Engineer: The site on this target, polynucleotide kinase 3 phosphatase, mixes aromatic and aliphatic side chains with charged ones, spread over helices and a loop. A binder has to cover the oily parts without stranding polar groups away from water.

The target sequence is: MDGTLIETASGETFPKGIWDMKFKFDILDAIKNLNPKVIFIVTNQGGVEKGLVSQLSIYVKCKYVNDSIMDYCGIDTRFRYCESNNRSNPMRKPNTGMLEKLFDNYKSWNAGLSEKDCLMIGDASGLEGQFSDSDKKTAENFGIDYMDVSEFVKVYGKGI

The starting minibinder, 70 residues long, is: MKTKEEKFDELVEKVKKEAPTLAEYIDSNIEDIKDKVLKLDLPFDDDEVLKDLIIYEAQRVAFRLEVKNR

A model of the two together, with the target as the first chain:
Amino acid sequence: MDGTLIETASGETFPKGIWDMKFKFDILDAIKNLNPKVIFIVTNQGGVEKGLVSQLSIYVKCKYVNDSIMDYCGIDTRFRYCESNNRSNPMRKPNTGMLEKLFDNYKSWNAGLSEKDCLMIGDASGLEGQFSDSDKKTAENFGIDYMDVSEFVKVYGKGI
Amino acid sequence: MKTKEEKFDELVEKVKKEAPTLAEYIDSNIEDIKDKVLKLDLPFDDDEVLKDLIIYEAQRVAFRLEVKNR
Repeated sequence: MDGTLIETASGETFPKGIWDMKFKFDILDAIKNLNPKVIFIVTNQGGVEKGLVSQLSIYVKCKYVNDSIMDYCGIDTRFRYCESNNRSNPMRKPNTGMLEKLFDNYKSWNAGLSEKDCLMIGDASGLEGQFSDSDKKTAENFGIDYMDVSEFVKVYGKGI
Repeated sequence: MKTKEEKFDELVEKVKKEAPTLAEYIDSNIEDIKDKVLKLDLPFDDDEVLKDLIIYEAQRVAFRLEVKNR
């Protein structure tokens, strides 16, 4: 989510609030061109000083991103976030708990979906200049295909 | 004792101080935002819930205008 779908209007590393968030429309347009059946948003949100950001504020941030993408792309969009900084938390990326919850819930209503139908897109791919590989590891651990967001835009961002 | 509308008006002023860039979107759409926020059957004694809903609705207005202008 942060760094993949949005950046700050202020130029700061972290947005001061949802009013400081800007969507990367080249990425949203590439998603629209791919035209998936559903978009799952999974995000670690544990970097907030817990006394300074409420659970509701994290929810509102994610809901704003979710609802805006769904309206822009016209594609069913769902989200989960992990507020824990604990690397052992099964929900925190690169663990797969958030994806498992979204995927299993969606499968209850949509028979025939499998891991082979999925593509994960992220900015934590272990590439030069990136801070981690946690998004790539999440996809590997869940058993789905992965693409760095910059490559995704190059492949799907042209011609429609 | 404060009415739901008086509490809404107070929270709008707090939002404008916290996020000045939202002020014009709130003012231009105040009745629509008020209707959406106060229509919800939620406990209105939680100022943080109401404040976050006002911020959400105002930023959704800003987003729709950005999309329209693309």

Analyst: Every structure and binding outcome here is a model's prediction, with nothing measured. The binder meets the target mainly through its third helix. Each candidate is compared with the parent, meaning the best design so far.

Engineer: Does R70K confer improved recognition of the target?

Analyst: No, predicted recognition worsens. Arg70, at the binder's tail, rests against the target's Phe25 and forms a salt bridge with its Asp29. Lysine keeps both and adds a hydrogen bond to target Tyr72, so the contacts don't explain the decline. Arg70 stays.

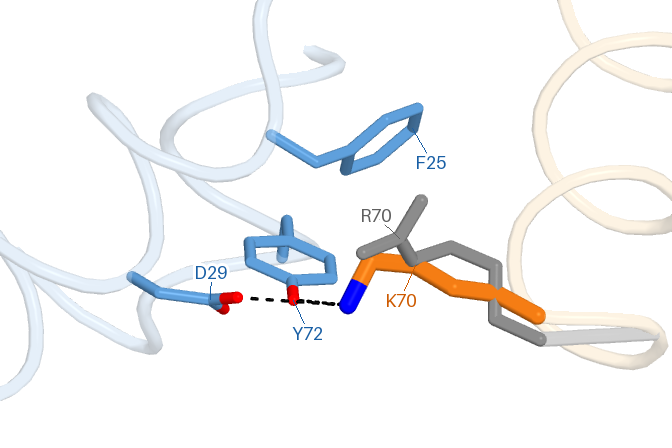
R70K beside target Phe25, Asp29 and Tyr72, with the old side chain gray, the new one orange and target residues blue. These views use one predicted model apiece and draw its polar contacts as dashes; only those that persist from model to model count as bonds in the text.

Engineer: Tell me what Q59M does to affinity for the target.

Analyst: Raises it, in the prediction. In the third helix, Gln59 touches target Ile18, Trp19 and Tyr64, hydrogen bonding to the tyrosine. Methionine gives up that bond and exchanges Ile18 for target Met21, while binder Asp52 shifts from target Leu56 to a hydrogen bond with Ser57. A flexible nonpolar chain probably suits these hydrophobic neighbors better than an amide does. This becomes the parent.

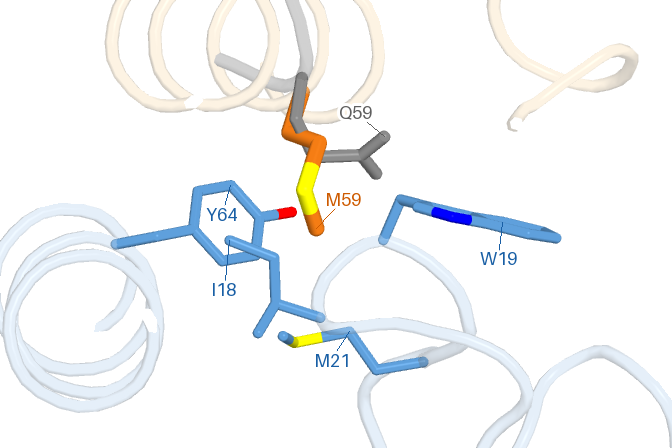
Q59M among target Ile18, Trp19, Met21 and Tyr64.

Engineer: Would A19Q+F63A+R70Q likely compromise the binder's hold on the target?

Analyst: Yes, severely, the model predicts. In the parent, loop residue Ala19 meets target Trp19, Arg70 pairs with target Asp29, and Phe63 reaches from the third helix to target Phe23, Phe25, Tyr64, Ser68 and Tyr72. The candidate cannot be placed reliably on the target. Removing that ring is a plausible cause, but the mutations come together, so none can be singled out.

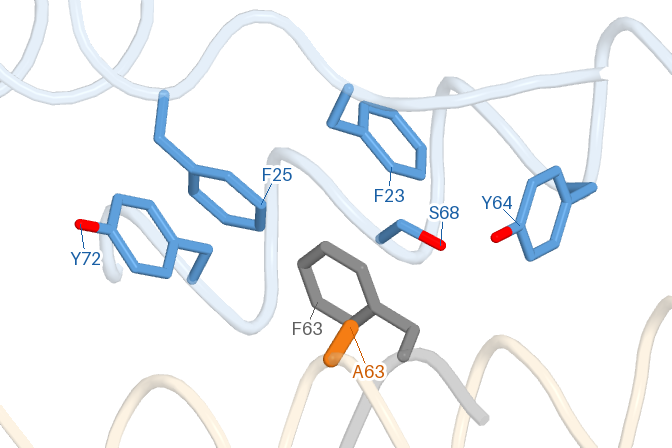
F63A with target Phe23, Phe25, Tyr64 and Tyr72.

Engineer: Does R60F improve recognition of the target?

Analyst: No, modelled recognition worsens. The binder's Arg60, on the third helix, lies along target Tyr64 and Asp67, hydrogen bonds to Ser68 and forms a salt bridge with Asp71. Phenylalanine touches the same residues but offers neither charge nor a hydrogen bond donor. Binder Arg64 picks up Asp71, apparently without making good the loss.

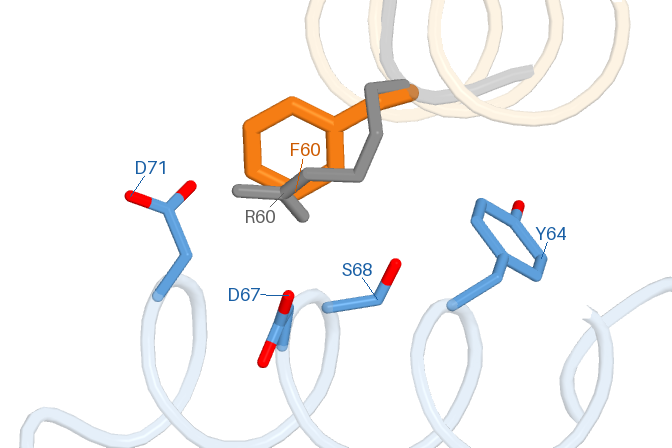
R60F beside target Tyr64, Asp67, Ser68 and Asp71.

Engineer: What does F63I do to affinity?

Analyst: Lowers predicted affinity sharply. Binder Phe63 sits in a cluster of target aromatic rings, and with isoleucine there the model finds no dependable arrangement of the complex. This time the position is changed alone. Hydrophobicity seems insufficient, perhaps because a shorter, branched chain cannot reproduce the reach and flat face of a ring.

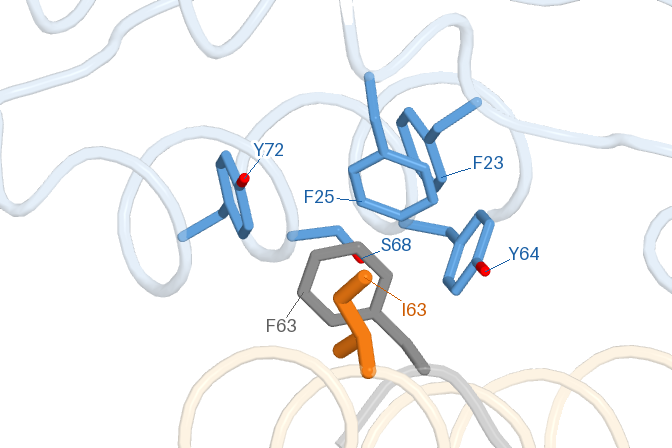
F63I with target Phe23, Phe25, Tyr64 and Tyr72.

Engineer: Would R60Q likely compromise the hold?

Analyst: Yes, the hold is expected to weaken. Glutamine retains target Tyr64 but loses arginine's links to Asp67, Ser68 and Asp71. The backbone of binder Met59 gains a hydrogen bond to that tyrosine. Although polar, glutamine is neutral and shorter than arginine, which probably makes it a poorer partner for this acidic patch.

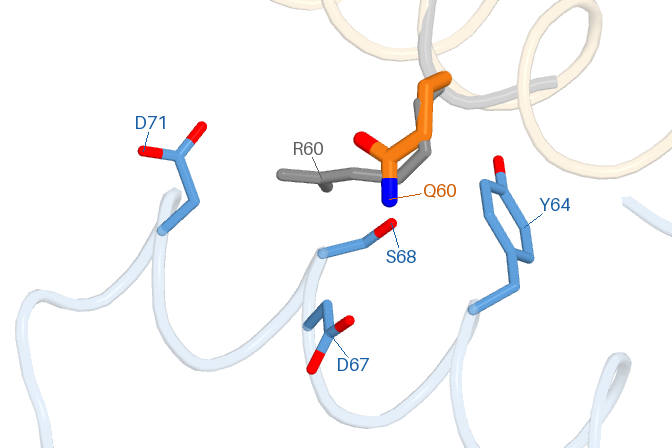
R60Q beside target Tyr64, Asp67, Ser68 and Asp71.

Engineer: Does R60L confer better recognition?

Analyst: No, computed recognition is much worse. Of arginine's partners, leucine keeps only target Tyr64, and it has no polar group for the serine or aspartates. Binder Arg64 again bridges to target Asp71 without a rescue. The lost polar bonds suggest why leucine falls behind, though the contacts don't settle why it falls so far.

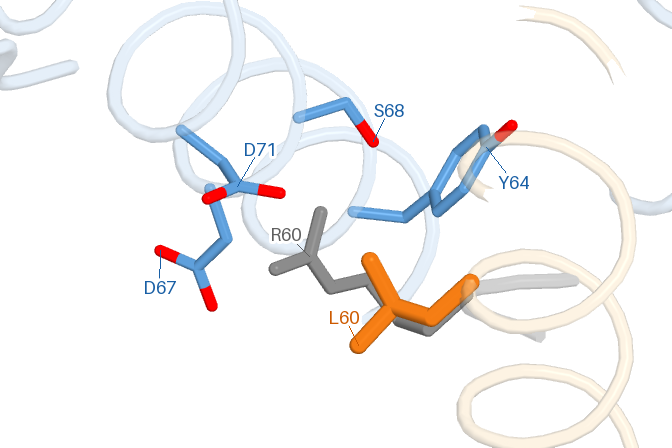
R60L beside target Tyr64, Asp67, Ser68 and Asp71.

Engineer: Tell me what Y56F does to affinity.

Analyst: Lowers it greatly, by prediction. Tyr56, in the middle of the binder's third helix, lays its ring against target Val60, Lys63 and Tyr64 and hydrogen bonds to Asp67. Phenylalanine preserves the ring contacts but lacks the hydroxyl for that bond, and binder Asp52 also loses target Val60. The hydroxyl may both satisfy the carboxylate and help position the helix.

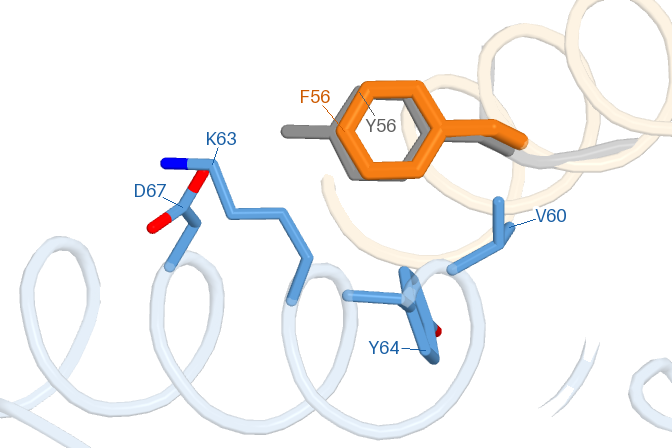
Y56F among target Val60, Lys63, Tyr64 and Asp67.

Engineer: Would Y56I+F63V+R70F likely loosen the binder's grip?

Analyst: Yes, a far weaker grip is predicted. The binder trades the tyrosine that bonds to target Asp67 and the ring in the aromatic cluster for smaller branched chains, and loses the charge facing target Asp29. No trustworthy bound structure emerges. Earlier results make binder positions 56 and 63 suspects, but each mutation's share is unknown.

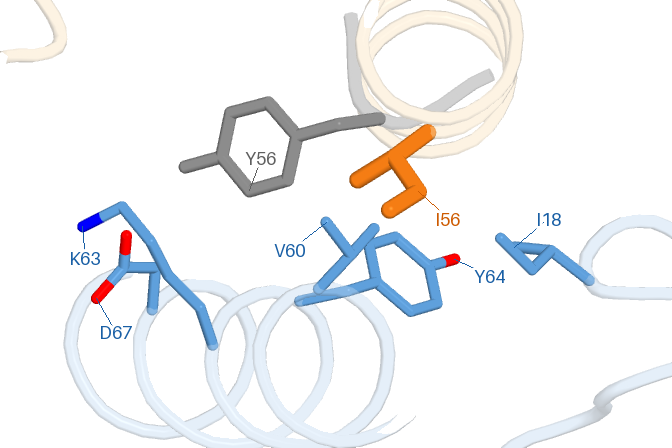
Y56I with target Ile18, Val60, Lys63, Tyr64 and Asp67.

Engineer: Does E18K+M59A+R70L confer improved recognition?

Analyst: No, predicted recognition drops steeply. Lys18, in the binder's first helix, meets target Trp19 more fully than glutamate does. Ala59 touches target Ile18 and Tyr64 but loses Trp19 and Met21. Leu70 keeps target Phe25 and adds Tyr72, forfeiting the Asp29 salt bridge. Binder Asp52 also stops packing against target Ser57, and binder Phe63 against target Tyr64. Lost bulk and lost charge pairing could both contribute. The parent still carries only Q59M.

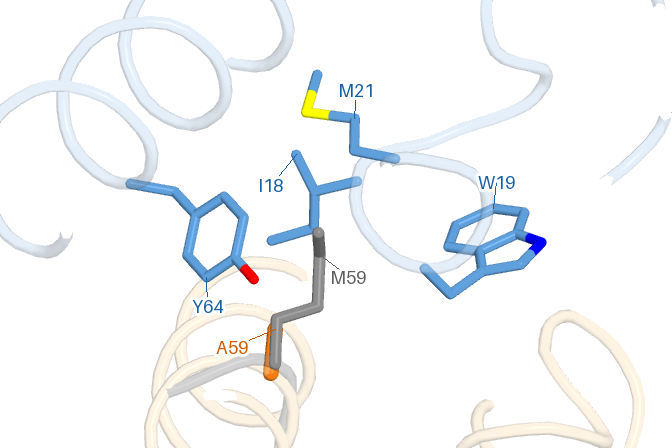
M59A among target Ile18, Trp19, Met21 and Tyr64.

Engineer: What does L53W do to affinity for the target?

Analyst: Raises the modelled affinity. Leu53, on the binder's third helix, has no consistent contact with the target, whereas tryptophan reaches the target's helical residues Tyr59, Val60 and Lys63. Its broad indole probably covers surface that leucine cannot reach, and even a lysine offers a hydrocarbon stem to lean on. L53W joins Q59M in the parent.

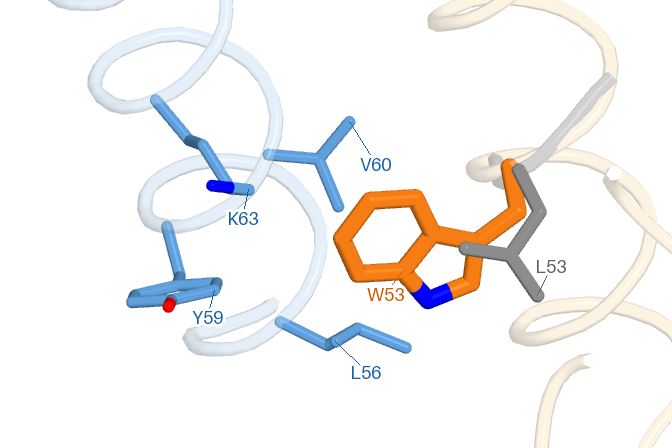
L53W beside target Leu56, Tyr59, Val60 and Lys63.

Engineer: Would M59Q likely compromise this parent's hold?

Analyst: Yes, the computed hold weakens. Restoring glutamine recovers target Ile18 and the hydrogen bond to Tyr64, but gives up methionine's contacts with Trp19 and Met21. Binder Glu18 and Leu22 settle against that tryptophan instead. Nonpolar packing here seems worth more than a bond from an amide that must shed water to make it.

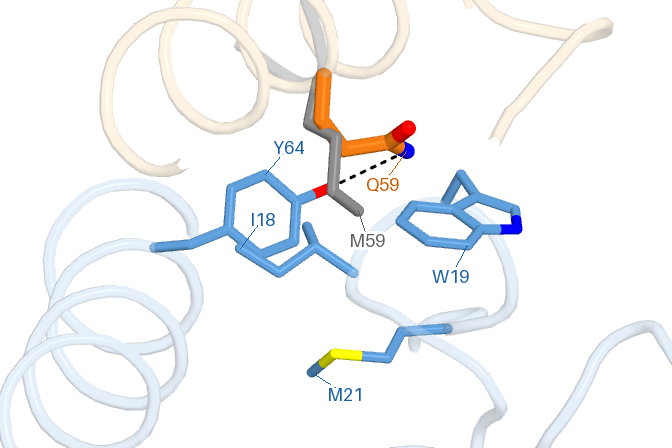
M59Q among target Ile18, Trp19, Met21 and Tyr64.

Engineer: Does E18L improve recognition?

Analyst: No; predicted recognition is essentially unaffected. Binder Glu18 only grazes target Trp19, while leucine rests against it. An oily side chain suits the indole, but an added contact from this part of the first helix appears to bring little net benefit. The parent keeps glutamate.

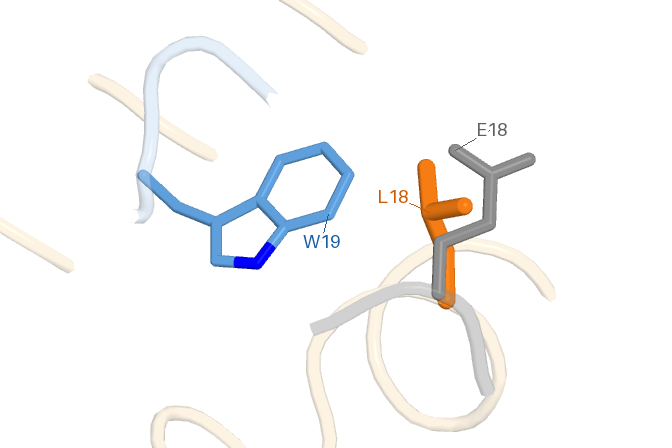
E18L next to target Trp19.

Engineer: Tell me what M1G+T21F+E48Q does to affinity.

Analyst: Raises it, according to the model. In the binder's second helix, Phe21 lies against target Trp19, which threonine only brushes. Gln48, in the third helix, gains a glancing contact with target Ser57, and the binder's first residue has no lasting contact either way. Meanwhile binder Met59 loses target Met21, and binder Phe63 loses target Tyr64. The new pairing of rings is a plausible explanation, though no candidate isolates it. All three mutations enter the parent.

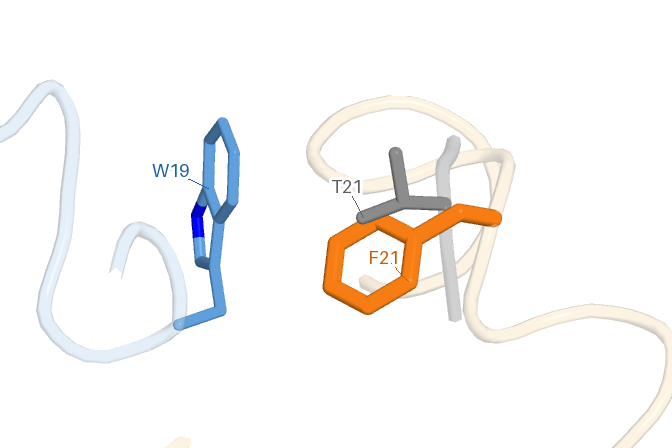
T21F next to target Trp19.

Engineer: Would M59Q likely compromise the hold in this new setting?

Analyst: Yes, a weaker hold is again predicted. Binder Met59 now contacts target Trp19 and Tyr64. Glutamine still touches the tyrosine, but replaces packing against the tryptophan with a hydrogen bond to its backbone. Methionine thus stays ahead even without target Met21, which suggests that its nonpolar character matters more than that particular contact.

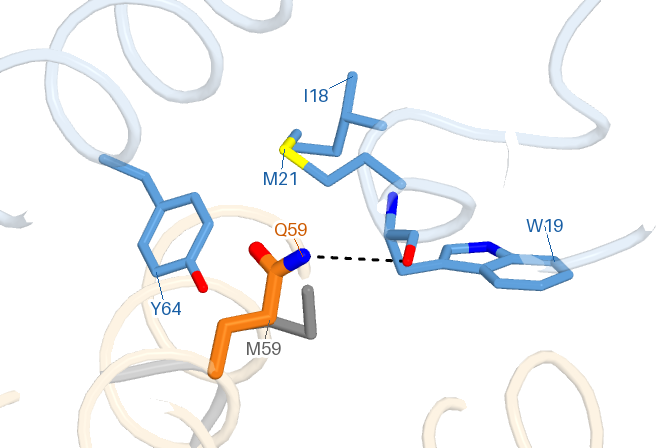
M59Q with target Ile18, Trp19, Met21 and Tyr64.

Engineer: Does R60H confer improved recognition of the target?

Analyst: No, recognition is expected to worsen. Histidine keeps the contact with target Tyr64 and the hydrogen bond to Ser68, and the backbone of binder Met59 gains a bond to that tyrosine. However, this shorter, usually neutral side chain loses target Asp67 and Asp71. Satisfying the serine is apparently not enough to replace arginine.

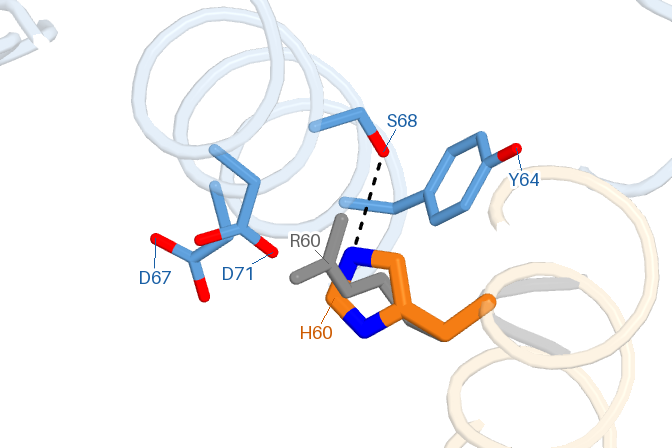
R60H beside target Tyr64, Asp67, Ser68 and Asp71.

Engineer: What does F63S do to affinity?

Analyst: Lowers the computed affinity by a wide margin. The parent's Phe63 touches target Phe23, Phe25, Ser68 and Tyr72, whereas serine meets only Tyr64. Binder Arg60 adds a hydrogen bond to the backbone of target Asp67, but that probably cannot compensate for leaving the aromatic cluster unfilled.

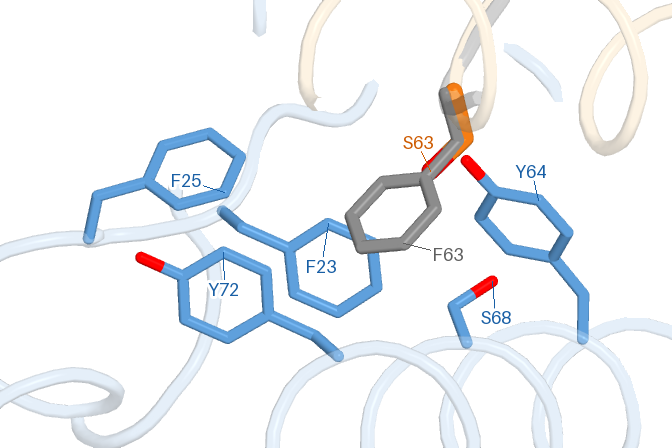
F63S with target Phe23, Phe25, Tyr64 and Tyr72.

Engineer: Would A19F likely compromise the binder's hold?

Analyst: Yes, and the predicted loss is large. In the binder's loop, alanine and phenylalanine both touch target Trp19. With the ring present, binder Met59 gains target Ile18, while binder Asp52 loses its packing against target Ile18 and Ser57. The extra bulk may shift how the binder sits, though these contacts only partly explain so large a drop.

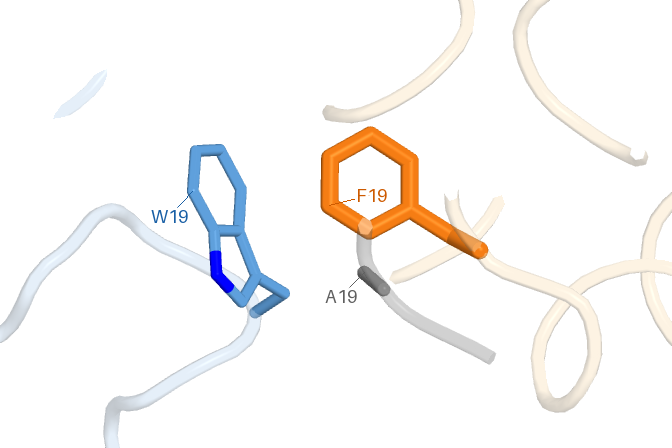
A19F next to target Trp19.

Engineer: Does R60W confer better recognition?

Analyst: No, modelled recognition worsens. Tryptophan spreads over target Asp67, Ser68 and Asp71 without arginine's hydrogen bond or salt bridge. It also leaves target Tyr64, which gains a bond to the backbone of binder Met59. Every replacement tried for Arg60 loses its salt bridge, so that pairing is a likely reason for the preference.

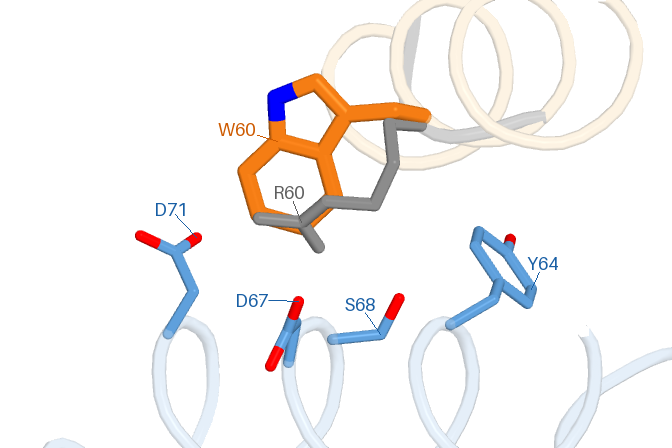
R60W beside target Tyr64, Asp67, Ser68 and Asp71.

Engineer: Which design comes out best overall?

Analyst: The one carrying M1G+T21F+E48Q+L53W+Q59M. It is predicted to bind far better than the starting design, and its interface is modelled with confidence.

Its sequence is: GKTKEEKFDELVEKVKKEAPFLAEYIDSNIEDIKDKVLKLDLPFDDDQVLKDWIIYEAMRVAFRLEVKNR

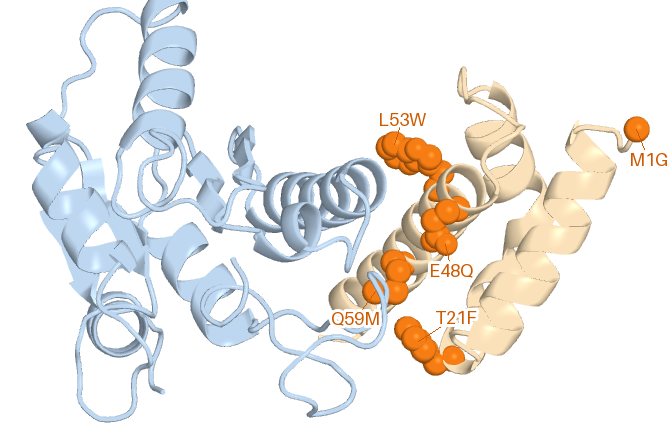
The whole final complex, with the target pale blue, the binder pale orange and side chains that differ from the start as orange spheres.

Engineer: What does this target want from a binder, then?

Analyst: The predictions favor an interface carried by the binder's third helix. They call for phenylalanine at binder position 63, among target Phe23, Phe25 and Tyr72. Position 56 does better with tyrosine, whose hydroxyl reaches target Asp67, and position 60 with arginine, which engages target Ser68 and Asp71 together.

Around those, they favor nonpolar coverage: Met59 against target Trp19 and Tyr64, and Trp53 against target Tyr59, Val60 and Lys63. Binder Phe21 on target Trp19 may help too, though its support comes only from a combined change. At the binder's tail, arginine is preferred to lysine for unclear reasons, and in the final complex it touches only target Phe25.

They argue against small or branched residues at binder position 63, removing the hydroxyl at 56, neutral replacements at 60, glutamine at 59, and a bulky ring in place of Ala19. Added hydrophobic bulk appears most useful where it reaches uncovered nonpolar surface and leaves the polar bonds of binder Tyr56 and Arg60 intact.